Side-chain swaps in a nanobody designed against a polyisoprenoid-binding protein

The target was a polyisoprenoid-binding protein from an Actinomycetes bacterium. The site lay almost entirely on β-strands and mixed small and hydrophobic side chains with charged ones.

Target sequence: MTVQTLASDDIHTTASFAIRHSGVSDYRASFNDVHATLVTGDAPQLSGAVDVASLQVKNENLYGHLMSPEFFDAENHPQITFTSTGIQRGADGAVALEGDLTLRGVTQPVRATGTWSEVEADITGAPRIGIDLEAAIDRTAFGMAWNAPLAGGETVLGDDVALLVHVEFAAPAAA

Starting nanobody (VHH) sequence: DVQLQASGGGSVQAGGSLRLSCVASQNINSFDSLGWYRQVPGSQRERVALIVSTFTIYAGSVEGRFTISRDNAKNSIYLQMNNLKPEDSAVYYCRALSDSQYWGQGTQVTVSS

Predicted complex (target, then binder):
């Protein structure tokens, strides 16, 4: 397989998360500014960065709290970054990915699974790669431990965070 | 090898409900994610609903109308589909994912206007 370095199609690249709120609901949000790089070949490598300030939330007070040192600490840690350490592609498009996630200045190993899809020609005639990834992390492992107790043994926030990433790459058209 | 058995599809008028079931041949706690996908002829399969850890995630087109759930004791995942629309007509597939992915055989959902 030919080795190429591809930049993500940012219009079709998304990163989002979910976290349990007050024991009764899942709060979900997405980042607008996400960029990834895929090195293709027999040993592919994926890396990416998310601009924390691009987080889309409905409420300005909640946004401010999420940017504060209690959560993302965006002033000191403006990006969330990822670098893969191993990617295994299975038959039928399955993918398992190991890598290092840096969040709030703390780096932890993470495992993601998902699908790797390819089409020979997109609407522009270029080959296109789509990768969907799913993972769960413990936010407290990154020092993001703010919480408060509620009656009945619940807390304001869960520690588990679901991550959902969709990234697309357009490859150069075959000559 | 993992077997997934999907059922519950059928024909229904718009506004109606259906409940899809998928029974796995092994413990569903062993998978990283569980989900439902759908496909219309000539299109790629699209993700409808997903369980990752304790979280449920939905496509925007079905959010508020569909509910994915699991029953670990029965090794089963479910999709409750309410307020169905003609555009929900598709073959629905359950999926279990880890280092490999496993698909059910599909169950047809047809929603008439």
């Amino acid at each position: 397989m030919t080795v190429q370095t591809l930049a993500s199609d940012d219009i079709h690249t998304t990163a989002s998360f979910a976290i349990r709120h007050s024991g009764v609901s899942d709060y979900r949000a997405s980042f607008n500014d996400v960029h990834a790089t895929l090195v293709t070949g027999d040993a592919p490598q994926l890396s990416g960065a998310v601009d924390v300030a691009s987080l889309q939330v409905k409420n300005e007070n909640l946004y401010g709290h999420l940017m504060s040192p209690e959560f993302f600490d965006a002033e000191n840690h403006p990006q969330i970054t990822f670098t893969s350490t191993g990617i295994q592609r299975g038959a039928d498009g399955a993918v398992a990915l190991e890598g290092d996630l840096t969040l709030r200045g703390v780096t932890q190993p993470v495992r993601a699974t998902g699908t790797w899809s390819e089409v020979e020609a997109d609407i522009t005639g270029a080959p296109r790669i789509g990768i969907d990834l799913e993972a769960a992390i413990d936010r407290t492992a990154f020092g993001m431990a703010w919480n408060a107790p509620l009656a009945g043994g619940e807390t304001v926030l869960g520690d588990d965070v679901a991550l959902l990433v969709h990234v697309e790459f357009a490859a150069p058209a075959a000559a | 090898d993992v077997q997934l058995q999907a059922s519950g599809g059928g024909s229904v008028q718009a506004g109606g409900s259906l409940r899809l079931s998928c029974v796995a041949s092994q413990n569903i706690n062993s998978f990283d994610s569980l989900g439902w996908y759908r496909q219309v002829p000539g299109s790629q399969r699209e993700r409808v609903a997903l369980i990752v850890s304790t979280f449920t995630i939905y496509a925007g087109s079905v959010e508020g109308r569909f509910t994915i759930s699991r029953d670990n004791a029965k090794n089963s995942i479910y999709l409750q589909m309410n307020n169905l629309k003609p555009e929900d007509s598709a073959v629905y597939y359950c999926r279990a994912l880890s280092d490999s992915q496993y698909w059910g055989q599909g169950t047809q959902v047809t929603v008439s206007s």

Residues are numbered sequentially along each chain, not by an antibody scheme. All structures and outcomes came from computation, and no binding was measured. Every swap was made in the binder, and each variant was compared with the working design, the best obtained up to that point.

1. The swap p.Leu97Tyr replaced a CDR3 leucine that rested against target Thr113 and Gly114. Predicted affinity fell. The variant could not be placed reliably on the target, so its contacts were unknown, but the larger ring may have fitted poorly against the strand.

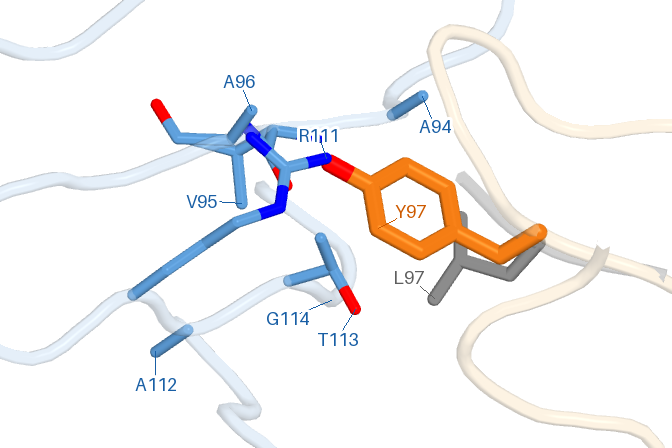
The p.Leu97Tyr variant laid onto the earlier pose near target Thr113 and Gly114, with the old side chain gray, the new one orange and target residues blue. The close-ups each come from a single predicted structure, whose polar contacts are dashed; some don't hold up in repeat predictions, and the text doesn't count them.

2. In CDR3, p.Arg95Ile replaced an arginine that formed a salt bridge with target Glu134. This was predicted to be very harmful. No dependable pose emerged, plausibly because isoleucine cannot pair with a carboxylate.

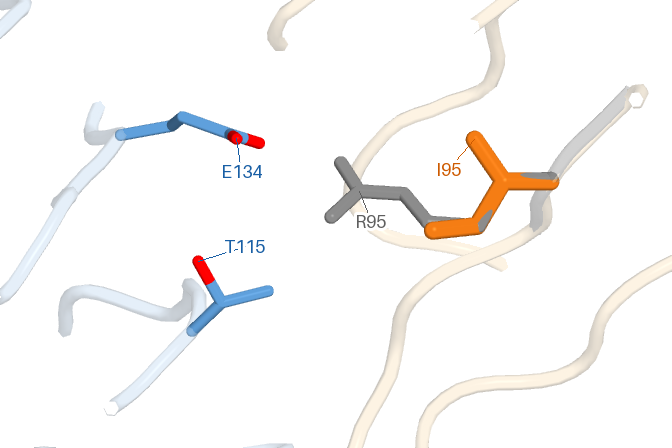
The p.Arg95Ile variant laid onto the earlier pose beside target Thr115 and Glu134.

3. The CDR2 isoleucine changed by p.Ile57Phe touched target Leu164. Predicted affinity rose, and the variant became the working design. The phenylalanine kept that contact and also reached target Ala18 and Ala162, suggesting that its ring covered this hydrophobic patch more fully.

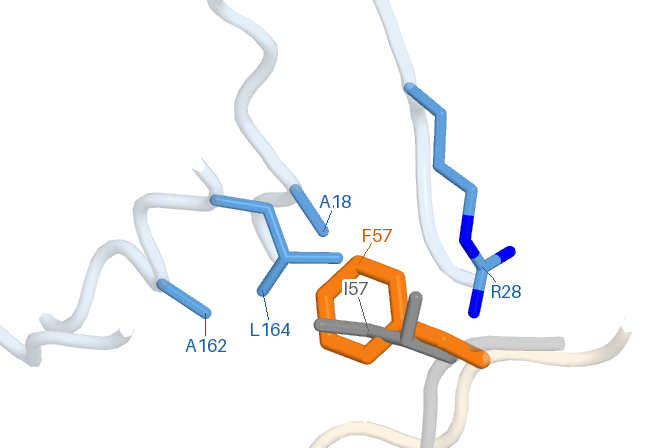
The p.Ile57Phe swap with target Ala18, Ala162 and Leu164.

4. With p.Val52Glu, an acid replaced a CDR2 valine lying against target Glu134 and Ala162. A steep fall in predicted affinity followed. The binder had no reliable placement, and repulsion from target Glu134 was a possible cause.

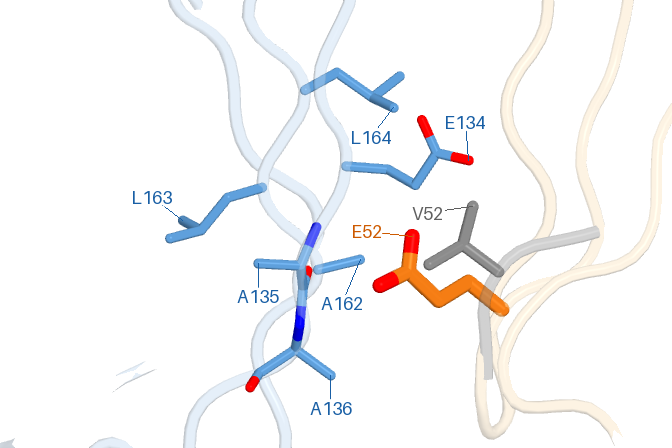
The p.Val52Glu swap near target Glu134 and Ala162.

5. The swap p.Ser33Gln lengthened a CDR1 residue that hydrogen-bonded to target Glu134. Predicted affinity fell sharply. The glutamine bonded to target Thr113 and Glu134, but binder Arg95 lost its salt bridge to the latter. The longer side chain probably disrupted a pairing worth more than the bonds it added.

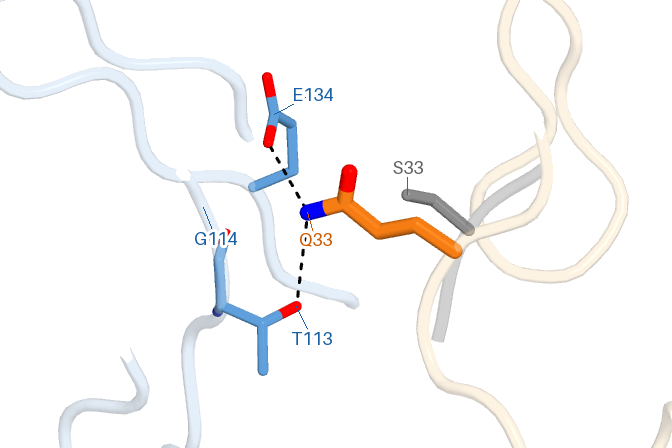
The p.Ser33Gln swap with target Thr113, Gly114 and Glu134.

6. This variant combined p.Asp32Glu in CDR1 with p.Ser53Glu in CDR2. The aspartate formed a salt bridge with target Arg111 and touched target Thr113, while the serine grazed target Ala136 and Asp160. The pair was predicted to be harmful. Binder Glu32 kept the bridge and hydrogen-bonded to target Thr113, whereas binder Glu53 only brushed target Ala136. An acid near target Asp160 may have been unfavorable, but neither swap was tested alone.

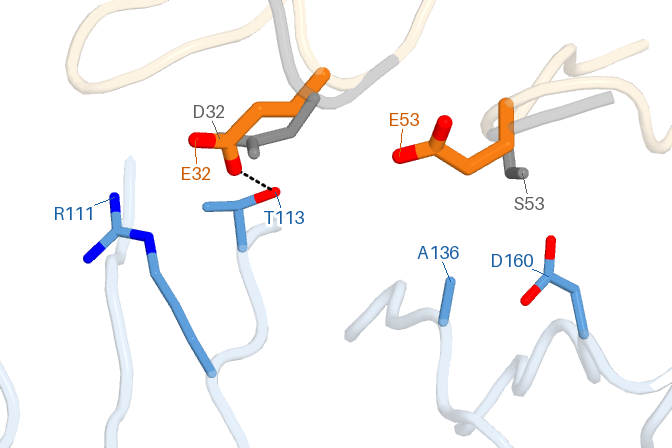
The p.Asp32Glu and p.Ser53Glu swaps with target Arg111, Thr113, Ala136 and Asp160.

7. The swaps p.Val52Trp and p.Leu97Gly replaced the valine against target Glu134 and Ala162 and the leucine against target Thr113 and Gly114. Predicted affinity fell. The binder adopted a different pose, with the tryptophan on target Ala18, Ile19, Asp26, Asp160 and Ala162, and the glycine making no lasting contact. Added bulk, lost packing or both could have been responsible.

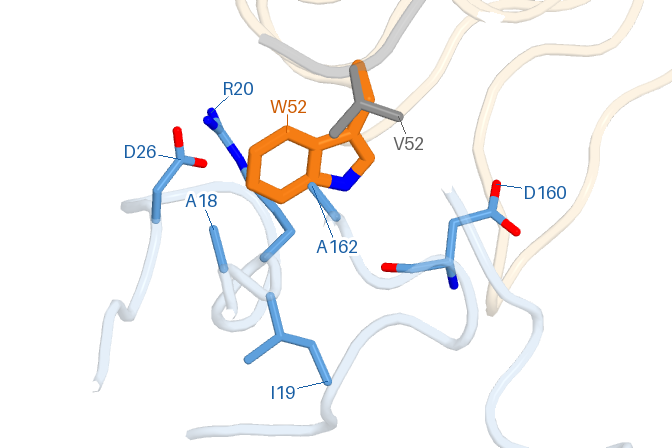
The p.Val52Trp swap near target Ala18, Asp26 and Asp160, with the old binder laid onto the new pose.

8. Next, p.Asn29Asp accompanied p.Ser53Arg. The CDR1 asparagine had no consistent target contact, and the serine lightly touched target Ala136 and Asp160. The combination was predicted to be harmless but offered no clear gain, and it was not kept. The aspartate also lacked a steady partner, while the arginine met target Ala136 and formed a salt bridge with target Asp160. The contacts did not explain why the added bridge brought no net benefit.

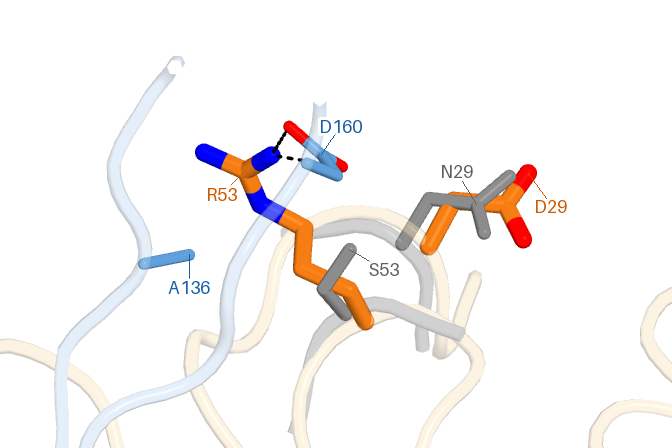
The p.Ser53Arg and p.Asn29Asp swaps, with target Ala136 and Asp160.

9. The CDR3 serine replaced in p.Ser98Asn skimmed target Arg111 and Thr113. Predicted affinity was essentially unchanged, and the working design stood. Asparagine made the same marginal contacts, suggesting that the position contributed little.

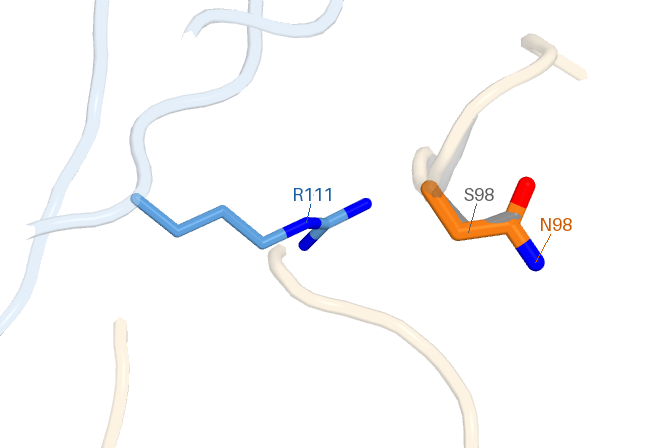
The p.Ser98Asn swap beside target Arg111.

10. The swap p.Asp32Tyr removed the aspartate that paired with target Arg111 and lay against target Thr113. It was predicted to be strongly harmful. Tyrosine scarcely reached either residue, and binder Gln101 lost some of its contacts with target Asp92. Loss of the charge pair was the likely main cost.

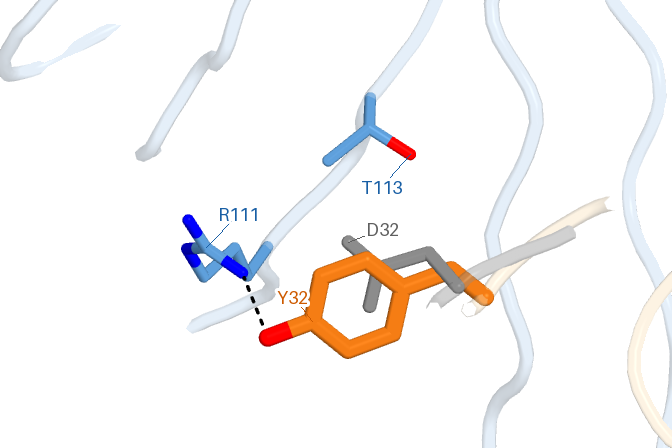
The p.Asp32Tyr swap with target Arg111 and Thr113.

11. Two CDR2 swaps, p.Leu50Glu and p.Phe57Ile, replaced a leucine on target Glu134 and the phenylalanine on target Ala18, Ala162 and Leu164. Predicted affinity fell greatly, and no trustworthy pose was obtained. The second swap undid the gain of variant 3, and the first may have added repulsion from target Glu134, although their shares could not be separated.

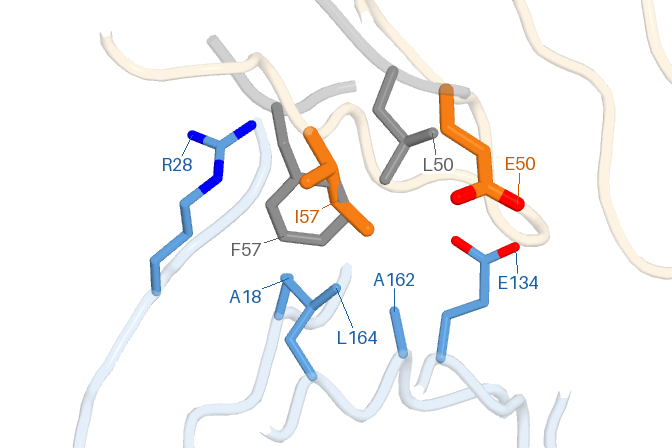
The p.Phe57Ile and p.Leu50Glu swaps with target Ala18, Glu134, Ala162 and Leu164.

12. Here p.Phe55Asn in CDR2 was joined by p.Asp99Trp in CDR3. The phenylalanine covered target Ala18, Ile19, Arg20, Asp26, Asp160, Val161 and Ala162, while the aspartate grazed target Ala94, Ala96 and Arg111. Together the swaps were predicted to be harmful. The asparagine hydrogen-bonded to target Asp160 and the backbone of target Arg20, but packed against only the patch's two alanines. The tryptophan lay on target Gln88, Ala96 and Arg111. Reduced nonpolar coverage may have outweighed these additions, though either swap could have been at fault.

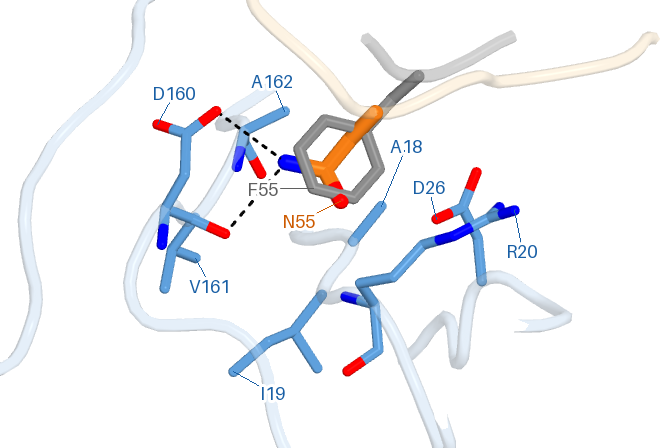
The p.Phe55Asn swap among target Ala18, Arg20, Asp160 and Ala162.

13. The swap p.Phe55Leu changed the same phenylalanine, and p.Ser100Thr changed a CDR3 serine that brushed target Asp92 and Ala94. Predicted affinity rose greatly, and both swaps entered the working design. Leucine touched the same target residues as the ring had, and threonine only grazed target Ala94. Binder Thr56 gained a backbone hydrogen bond with target Asp26, binder Val52 reached target Ala135, and binder Arg47 traded its bridge to target Glu134 for contact with target Leu164. The smaller leucine may have let CDR2 settle more closely, but its effect was not isolated.

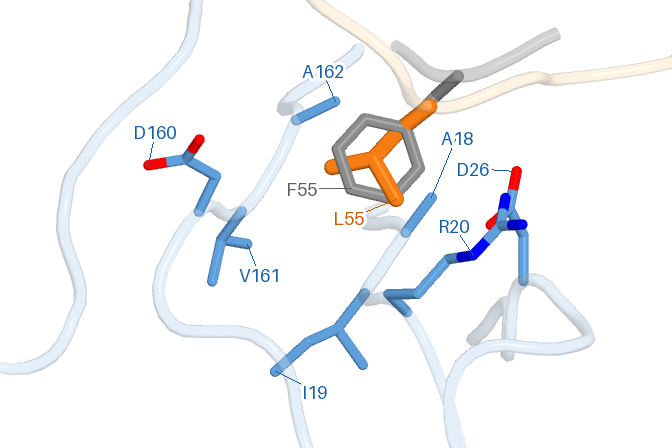
The p.Phe55Leu swap among target Ala18, Arg20, Asp26 and Ala162.

14. With p.Arg95Ser, a short polar residue replaced the arginine paired with target Glu134. The fall in predicted affinity was large. Serine made no stable contact with the target. As with isoleucine in variant 2, the result pointed to a need for the arginine's charge and reach.

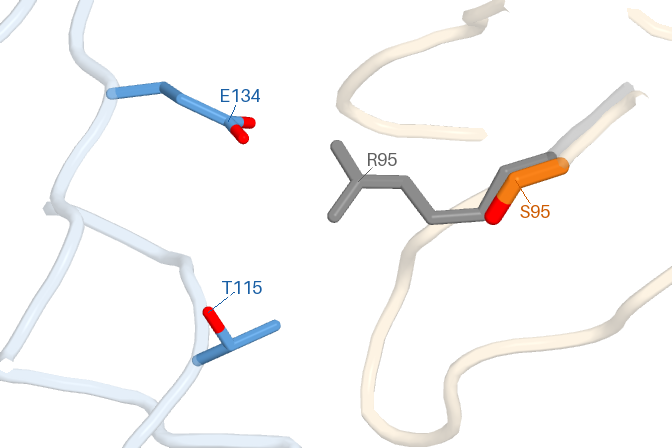
The p.Arg95Ser swap with target Thr115 and Glu134.

15. The swap p.Leu55Ile put an isomer in place of the leucine spanning the target patch around Ala18 and Ala162. It was predicted to be very harmful. Isoleucine retained target Ala18, Ile19, Asp26 and Ala162 but lost target Arg20, Asp160 and Val161. Branching nearer the backbone probably kept it from filling the same space.

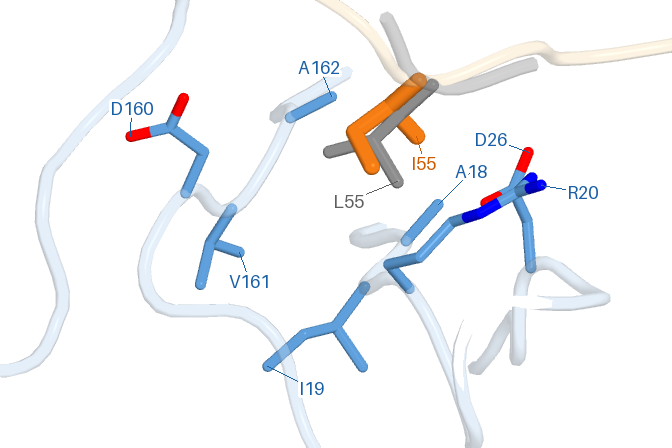
The p.Leu55Ile swap among target Ala18, Arg20, Asp160 and Val161.

The best design overall was variant 13, which carried p.Phe55Leu, p.Ile57Phe and p.Ser100Thr. Its predicted affinity was far above that of the starting nanobody, and its interface was modelled with confidence.

Final sequence: DVQLQASGGGSVQAGGSLRLSCVASQNINSFDSLGWYRQVPGSQRERVALIVSTLTFYAGSVEGRFTISRDNAKNSIYLQMNNLKPEDSAVYYCRALSDTQYWGQGTQVTVSS

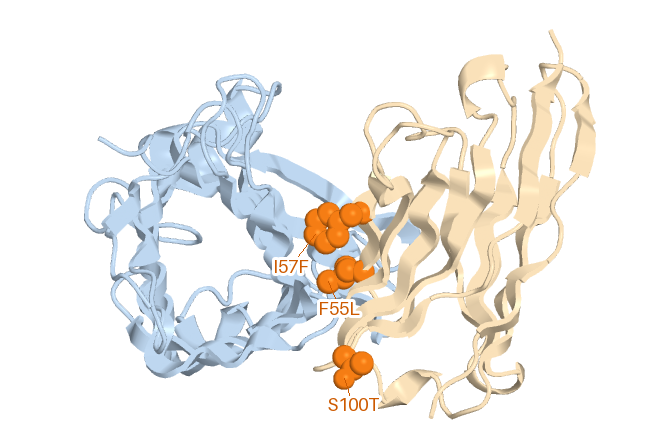
The whole final complex, with the target pale blue, the binder pale orange and the side chains that differ from the start as orange spheres.

The predictions favored a binder that laid well-fitting hydrophobic CDR2 side chains across target Ala18, Ala162 and Leu164. Phenylalanine was preferred to isoleucine at binder position 57. At binder position 55, leucine did best, although it arrived together with binder Thr100, and its large advantage over isoleucine suggested that shape mattered as well as hydrophobicity.

Beside this patch, the predictions favored keeping two charge pairs, binder Arg95 with target Glu134 and binder Asp32 with target Arg111. Around target Glu134, the best design retained the binder's small hydrogen-bonding Ser33 and its aliphatic Leu50 and Val52, while binder Leu97 covered target Thr113 and Gly114. Binder positions 29 and 98 appeared to tolerate the modest changes tried.

The predictions disfavored variants that removed either charge pair, placed acids near target Glu134 or Asp160, or put bulkier side chains at binder positions 33, 52 or 97, though some of this evidence came from paired swaps. Extra hydrogen bonds or salt bridges were no guarantee of higher predicted affinity.